Interface edits in a minibinder against a cyanobacterial transposase

The target is an IS891/IS1136/IS1341 transposase from Cyanophyceae, possibly a single domain of it: MLKAFKYRIYPTSEQSVLLAKSFSCARWFDNYALNLTSETYKQTGKGLSRNEIIKLLPSLKKEYEWLSEVPSQVLQQAALNLSSAFLNFFEGRAKYPNFKKKQNRQSIRFPQHCKLKNNVLVLPKIGKVYCQVSRPPEGNLKSVTVSVNPSGEYFVSSLYDDGKDLPQKSTSRLRGSAEITVEA

The starting binder has 66 residues: DEKKKKKRMKIFMKMLAAMKAFVEKNGDVSFTFSGDDDDDDEDDEDLDPETRAFNKMMREMMKEMQ

This is the structural model for those sequences.
Amino acid sequence: MLKAFKYRIYPTSEQSVLLAKSFSCARWFDNYALNLTSETYKQTGKGLSRNEIIKLLPSLKKEYEWLSEVPSQVLQQAALNLSSAFLNFFEGRAKYPNFKKKQNRQSIRFPQHCKLKNNVLVLPKIGKVYCQVSRPPEGNLKSVTVSVNPSGEYFVSSLYDDGKDLPQKSTSRLRGSAEITVEA
Amino acid sequence: DEKKKKKRMKIFMKMLAAMKAFVEKNGDVSFTFSGDDDDDDEDDEDLDPETRAFNKMMREMMKEMQ
């Protein structure tokens, strides 16, 4: 069963700069891909495929070298999320878009290569970040989402799989925190 | 079927144009796609009035598309 655990984290000054760059790179890529998808639909009546969106990243990193300063999986996850969202959005089964400005809460997902142990969160490229673990998690760490609120406080939402079967299946739809109740 | 697909395409193109215009006006924004049962409603309450109104408009257009 998947469970999410939210903890306060305390990045260093240098780590906060790199996290802010990661948020900015994700925003930049989302805006770039939105514009390109809009133009492609306008001209052809079709959007970009997942592979076409992912294949943009090597060329973009050559043109905009600052994109390479952030963990590569942040941009890869953004490309995957975006391609799925546009397909579902066009089919009329998608969730509606929600926009946020830079000063609102921001988040980025690290789908793999993270570790959380002994009040230390290890993030790719960012490094070791102090994590205030109020309740020890159980199971295997699957992914993390790092967020910052408008007051500048940082959090990690860590997703764990405890390996237990769900005793009762809920009537589920995709939810922002539905990973707690997801059935395999 | 084909008539319904054309209506969806027209609404979708309007939504894309509106999203692109919002990005051009406000710069440096982020977006996600969420549904009616999304627990992120708390984030909408912290938004400025312009962004909240835009998100509401997109939600209404999505309902019309379905």

The site combines a helical face, bearing target Leu34, Tyr41, Phe89 and Phe90, with a strand running from Tyr96 to Lys100. The binder lays its first helix along that face, pairs its own strand with the target's, and covers target Pro97 and Phe99 with its third helix. All structures, and the effects on binding inferred from them, are computed rather than measured. Each mutant is built on and compared with the reference, the best design so far.

1. With p.Phe12Lys and p.Leu16Ser, the mutant is predicted to bind far worse. In the reference, both first-helix residues rest against target Tyr41, and Phe12 also meets target Phe89 and Phe90. The mutant cannot be placed reliably, but charged and small polar side chains plausibly suit this aromatic patch poorly.

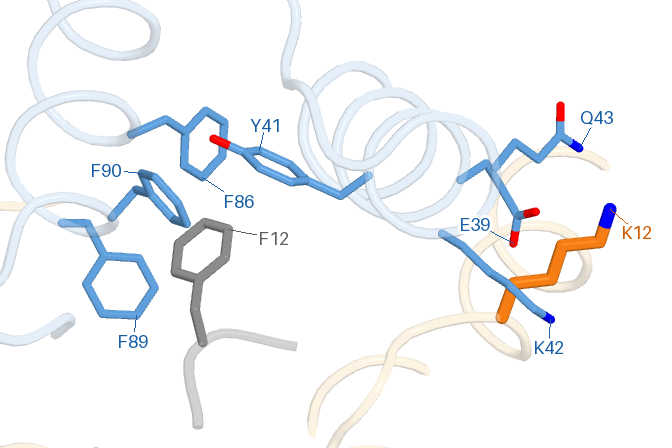
The p.Phe12Lys edit, overlaid on the reference pose near target Tyr41, Phe89 and Phe90, with the old side chain gray, the new orange and target residues blue. The close-ups each come from a single predicted structure, whose polar contacts are dashed; only those that persist from model to model count as bonds in the text.

2. Together, p.Phe22Met and p.Val23Thr are predicted to destabilize the complex. These first-helix positions keep their respective target partners, Phe99 and Asn31, while binder Met19 loses contact with Phe99. Poorer hydrophobic cover of that ring may be responsible.

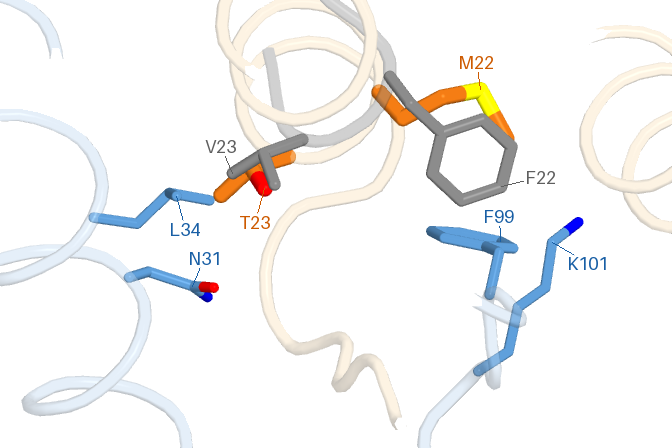
Edits p.Phe22Met and p.Val23Thr beside target Asn31 and Phe99.

3. Predicted binding is essentially unchanged by p.Arg8Lys, p.Phe12Met and p.Ser30Thr, so the reference stays. Binder position 8 is peripheral before and after, and Met12 reaches the same aromatic residues as phenylalanine. In the binder strand, Thr30 preserves backbone pairing with target Lys100. The edits appear to conserve the relevant chemistry.

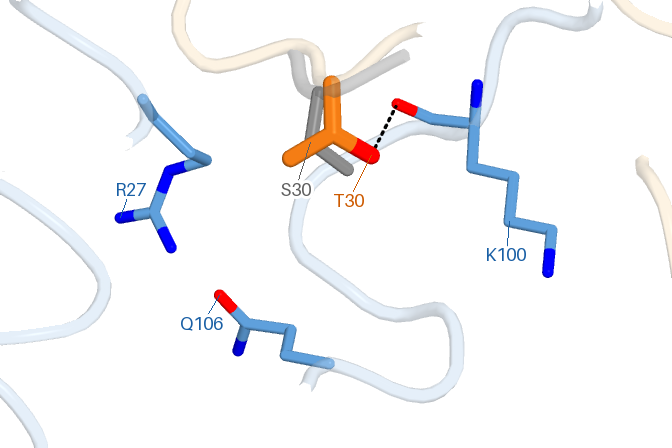
The p.Ser30Thr edit among target Arg27, Lys100 and Gln106.

4. The mutant carrying p.Ser34Val and p.Asp39Asn is predicted to bind better and becomes the reference. Binder Val34 keeps the backbone bond to target Tyr96 and trades serine's hydrogen bond to target Asn98 for packing against both. Valine's preference for strands may help. However, second-helix Asn39 now grazes the same residues and binder Asp38 gains a salt bridge to target Lys95, so neither edit can take sole credit.

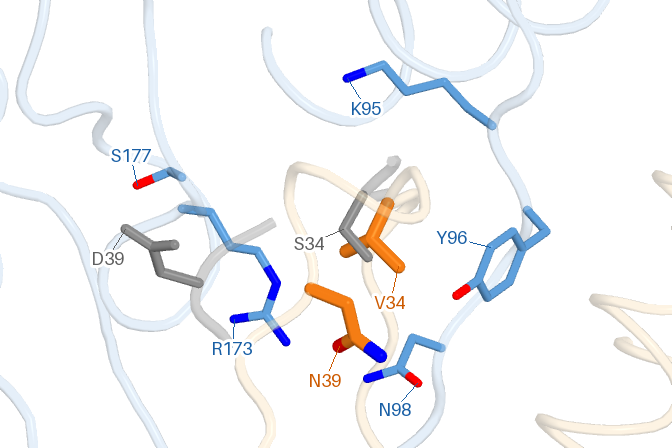
Edits p.Ser34Val and p.Asp39Asn near target Lys95, Tyr96 and Asn98.

5. Introducing p.Thr32Tyr and p.Val34Asp is predicted to destabilize the complex. Both strand positions retain their backbone bonds, and Tyr32 adds packing against target Asn98 and Lys100. Salt bridges from binder Asp38 and Asp43 to target Lys95 and Lys100 disappear, however. The ring's bulk or aspartate's low strand propensity could contribute.

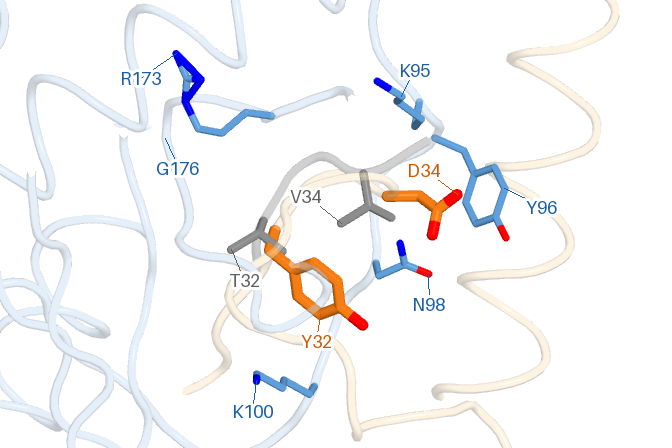
Edits p.Thr32Tyr and p.Val34Asp along target Lys95, Tyr96, Asn98 and Lys100.

6. A mutant combining p.Val23Gln and p.Asp38Ile is predicted to bind worse. Binder Gln23 gains a hydrogen bond to target Asn31 but leaves Phe99, while Ile38 exchanges the salt bridge with target Lys95 for contact with target Leu159. Binder Thr51 also leaves Phe99, suggesting a cost to uncovering that ring.

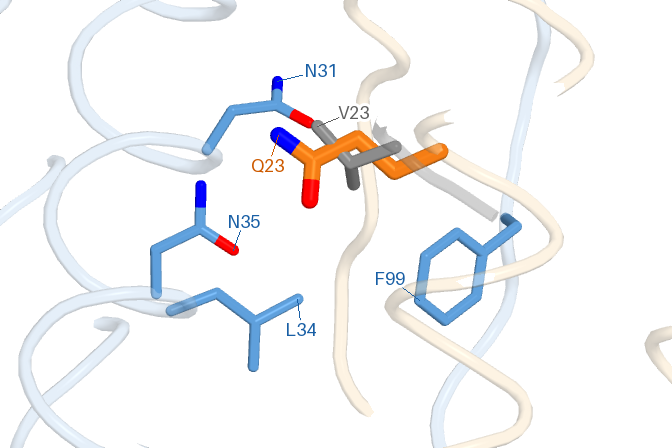
The p.Val23Gln edit near target Asn31, Leu34 and Phe99.

7. The pair p.Leu16Tyr and p.Lys20Gln is predicted to destabilize the complex. Binder Tyr16 meets target Leu34 and Thr37 in place of Tyr41 and Phe86. One turn along, Gln20 gives up a salt bridge to target Glu39 and adds a hydrogen bond to target Ser38. Tyrosine may fit poorly where leucine sits, although the effects are not separated.

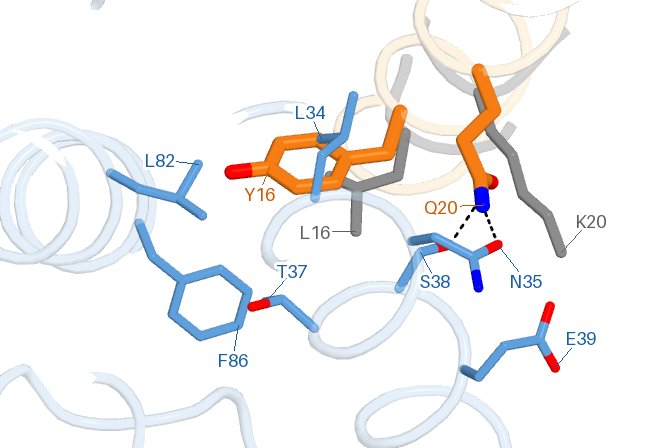
Edits p.Leu16Tyr and p.Lys20Gln facing target Leu34, Thr37, Ser38 and Glu39.

8. With p.Phe31Val and p.Thr32Ser, the design is predicted to bind worse. Binder Phe31 extends from the strand to target Asp30, Leu34, Leu82 and Phe99, whereas valine reaches only Phe99. Since Ser32 maintains backbone pairing, an underfilled pocket is the likelier explanation.

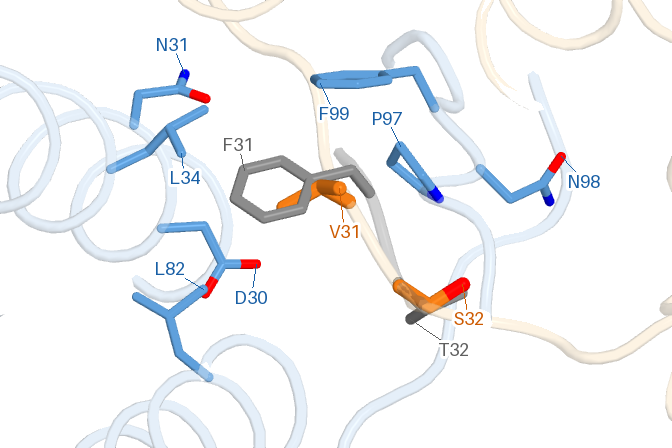
Edits p.Phe31Val and p.Thr32Ser with target Leu34, Leu82, Asn98 and Phe99.

9. Combining p.Asp28Asn, p.Asp38Asn and p.Met58Arg is predicted to destabilize the complex severely. No dependable arrangement emerges, so only the old contacts offer clues. The edits remove charges paired with target Arg27 and Lys95, and put a charge where third-helix Met58 covers target Pro97. Added positive character may be unwelcome at this lysine-rich site.

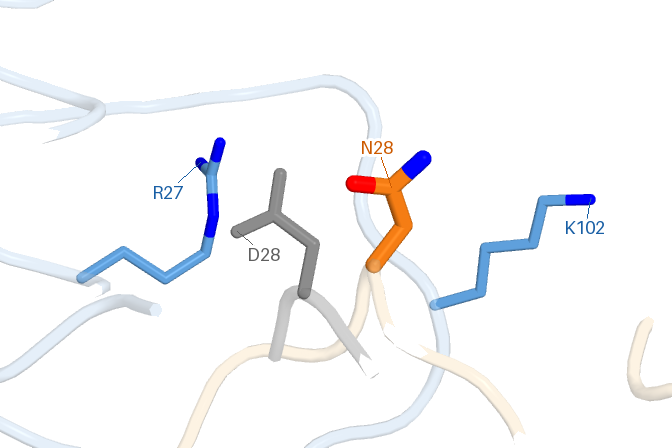
The p.Asp28Asn edit with target Arg27 and Lys102.

10. Edits p.Asn26Trp and p.Asp38Tyr leave predicted binding about level and are not retained. At the end of the first helix, Trp26 still touches target Lys101, without asparagine's hydrogen bond. Binder Tyr38 loses the salt bridge to target Lys95. Both polar contacts therefore seem dispensable or readily offset.

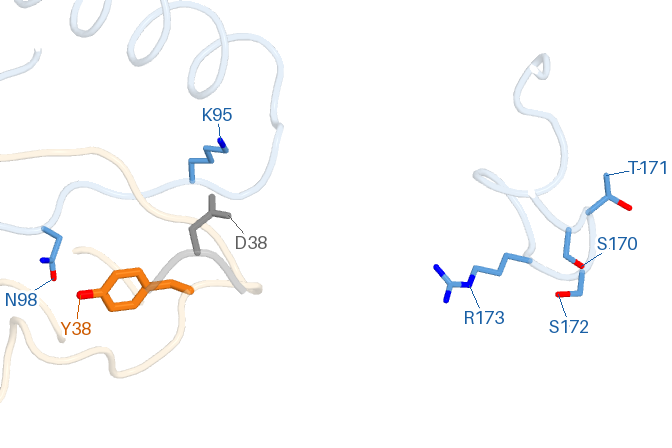
The p.Asp38Tyr edit near target Lys95 and Asn98.

11. The mutant with p.Val29Pro and p.Phe31Leu is predicted to bind far worse. Its placement is too uncertain to yield contacts. In the reference, loop residue Val29 bonds through its backbone to target Asn31. Proline, rigid and lacking an amide hydrogen, could distort this approach to the strand, while leucine may incompletely replace binder Phe31.

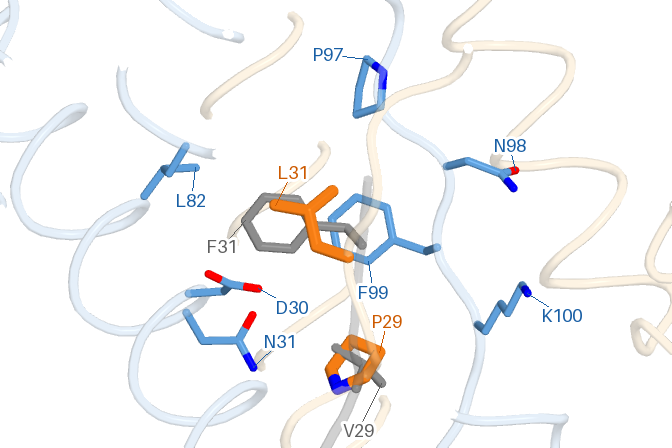
Edits p.Val29Pro and p.Phe31Leu with target Asn31, Leu82 and Phe99.

12. Jointly, p.Met9His, p.Phe12Tyr and p.Met13Ala are predicted to stabilize the complex, giving a new reference. All three first-helix positions still touch target Tyr41. Binder Tyr12 adds hydrogen bonds to the backbone of target Phe89, Phe90 and Gly92, and binder Leu16 gains contact with those phenylalanines. A hydroxyl-bearing ring plausibly suits the patch's edge, but its contribution is not isolated.

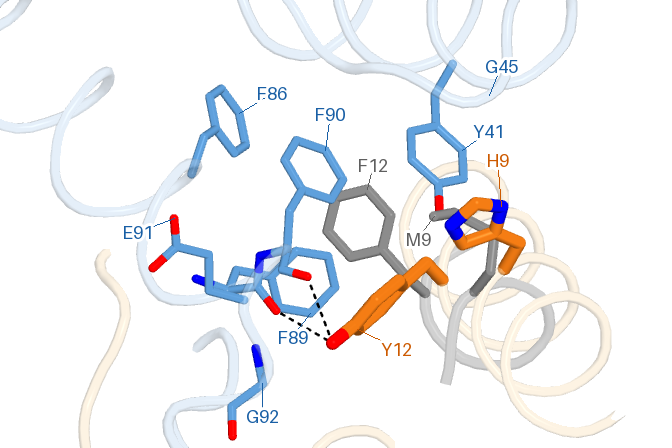
Edits p.Met9His and p.Phe12Tyr beside target Tyr41, Phe89, Phe90 and Gly92.

13. After p.Val29Ile and p.Asp36Asn, the design is predicted to bind worse. Binder Ile29 keeps valine's partners, and second-helix Asn36 gains a hydrogen bond to the backbone of target Arg93. Binder Val23 and Phe33 lose target Phe99 and Tyr96, respectively, but these mixed changes give no clear explanation.

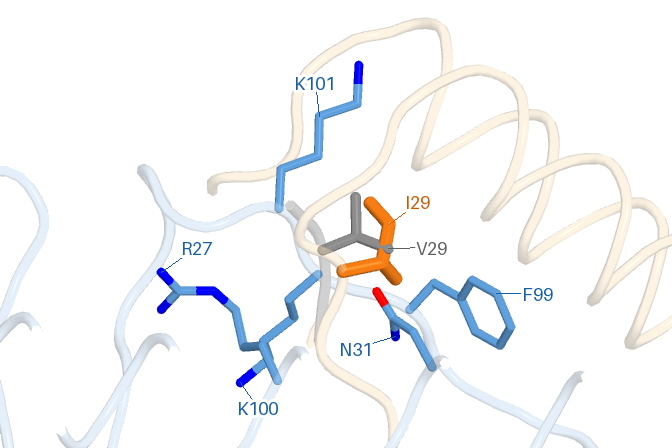
The p.Val29Ile edit among target Asn31, Phe99 and Lys101.

14. Edits p.Met19Phe and p.Leu47Ile are predicted to destabilize the complex greatly. First-helix Phe19 meets target Asn31 instead of Pro97, and loop residue Ile47 only brushes target Lys100, where leucine packs. The binder shifts, pulling its Leu16 from target Tyr41, Phe89 and Phe90. A rigid ring may not fit the space that flexible methionine occupies.

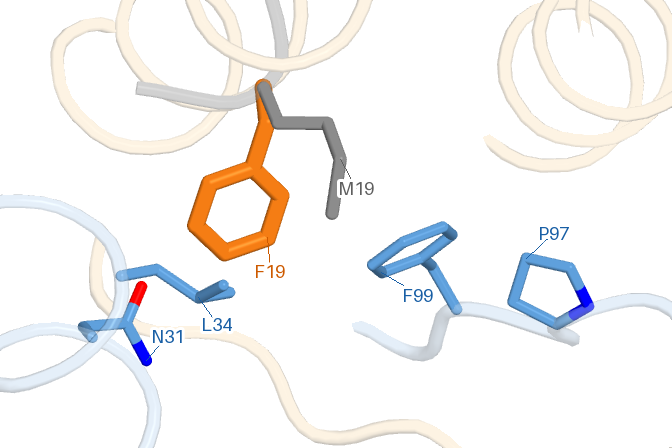
The p.Met19Phe edit among target Asn31, Leu34, Pro97 and Phe99.

15. Carrying p.Asp28Phe and p.Val29Asn, the mutant is predicted to bind much worse. Binder position 28 loses its salt bridges to target Arg27 and Lys102. Asn29 hydrogen-bonds to that arginine but forfeits valine's contacts with target Asn31, Phe99 and Lys101. The loop apparently loses both charge pairing and hydrophobic anchoring.

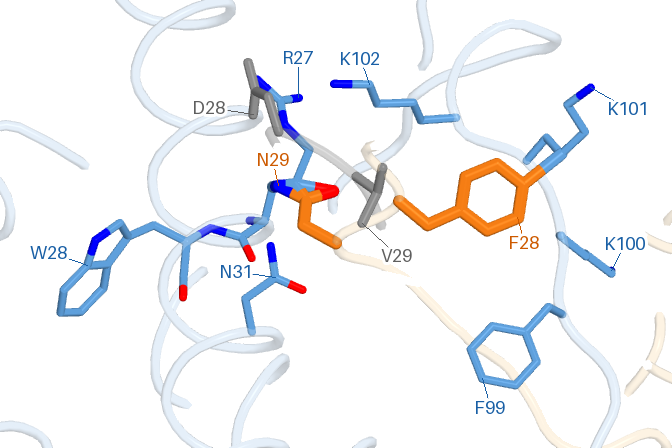
Edits p.Asp28Phe and p.Val29Asn near target Arg27, Asn31, Phe99 and Lys102.

16. With p.Lys20Gln and p.Glu24Ala, the mutant is predicted to bind better and replaces the reference. Binder Gln20 exchanges lysine's salt bridge for broader hydrogen bonding, reaching target Asn35, Ser38, Glu39 and Lys42. Position 24 makes no persistent contact in either form, though alanine may favor the binder's helix. This result points to p.Leu16Tyr as the liability in mutant 7, albeit on a different background.

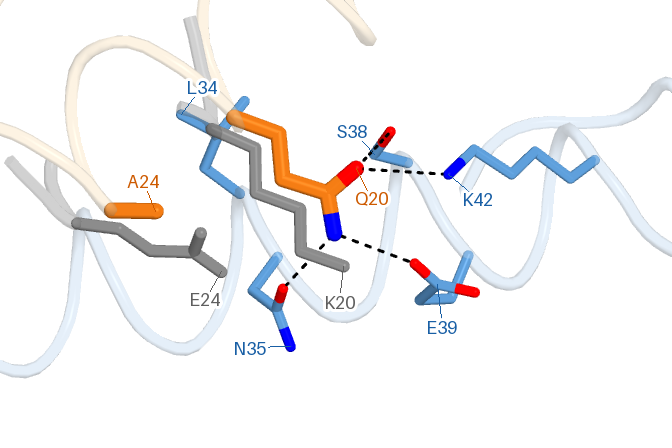
Edits p.Lys20Gln and p.Glu24Ala with target Asn35, Ser38, Glu39 and Lys42.

The best design is mutant 16, which inherits the edits of mutants 4 and 12, has a confidently modelled interface, and is predicted to bind far better than the start: DEKKKKKRHKIYAKMLAAMQAFVAKNGDVSFTFVGDDDNDDEDDEDLDPETRAFNKMMREMMKEMQ

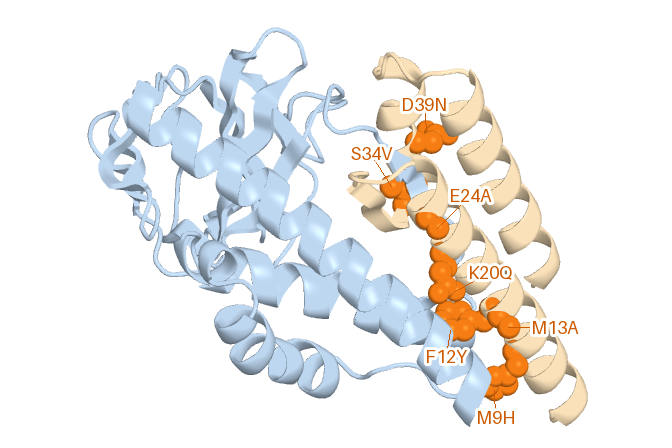
The final complex, with the target pale blue, the binder pale orange and side chains that differ from the start as orange spheres.

The predictions favor a helix that covers the target's aromatic patch around Tyr41, Phe89 and Phe90, using a large, mostly nonpolar side chain at binder position 12 and leucine at 16. Tyrosine at 12 does well alongside His9 and Ala13, although its hydrogen bonds to the target backbone do not persist in the final model. Further along, they favor flexible methionine at 19, hydrophobic residues at 22 and 23 over target Phe99, and glutamine at 20, accompanied by Ala24, facing the polar patch around target Ser38.

In the binder's loop and strand, the preferred pattern is an acid at 28 near target Arg27 and Lys102, valine at 29, a pocket-filling phenylalanine at 31, and backbone pairing through 30, 32 and 34, with Val34 favored together with Asn39. Because the edits come in groups, each preference is an inference. On that basis, the predictions discourage charged or small polar residues on the aromatic patch, rings at binder positions 16 and 19, polar residues at 23, smaller side chains at 31, and disruption of the loop at 28 and 29.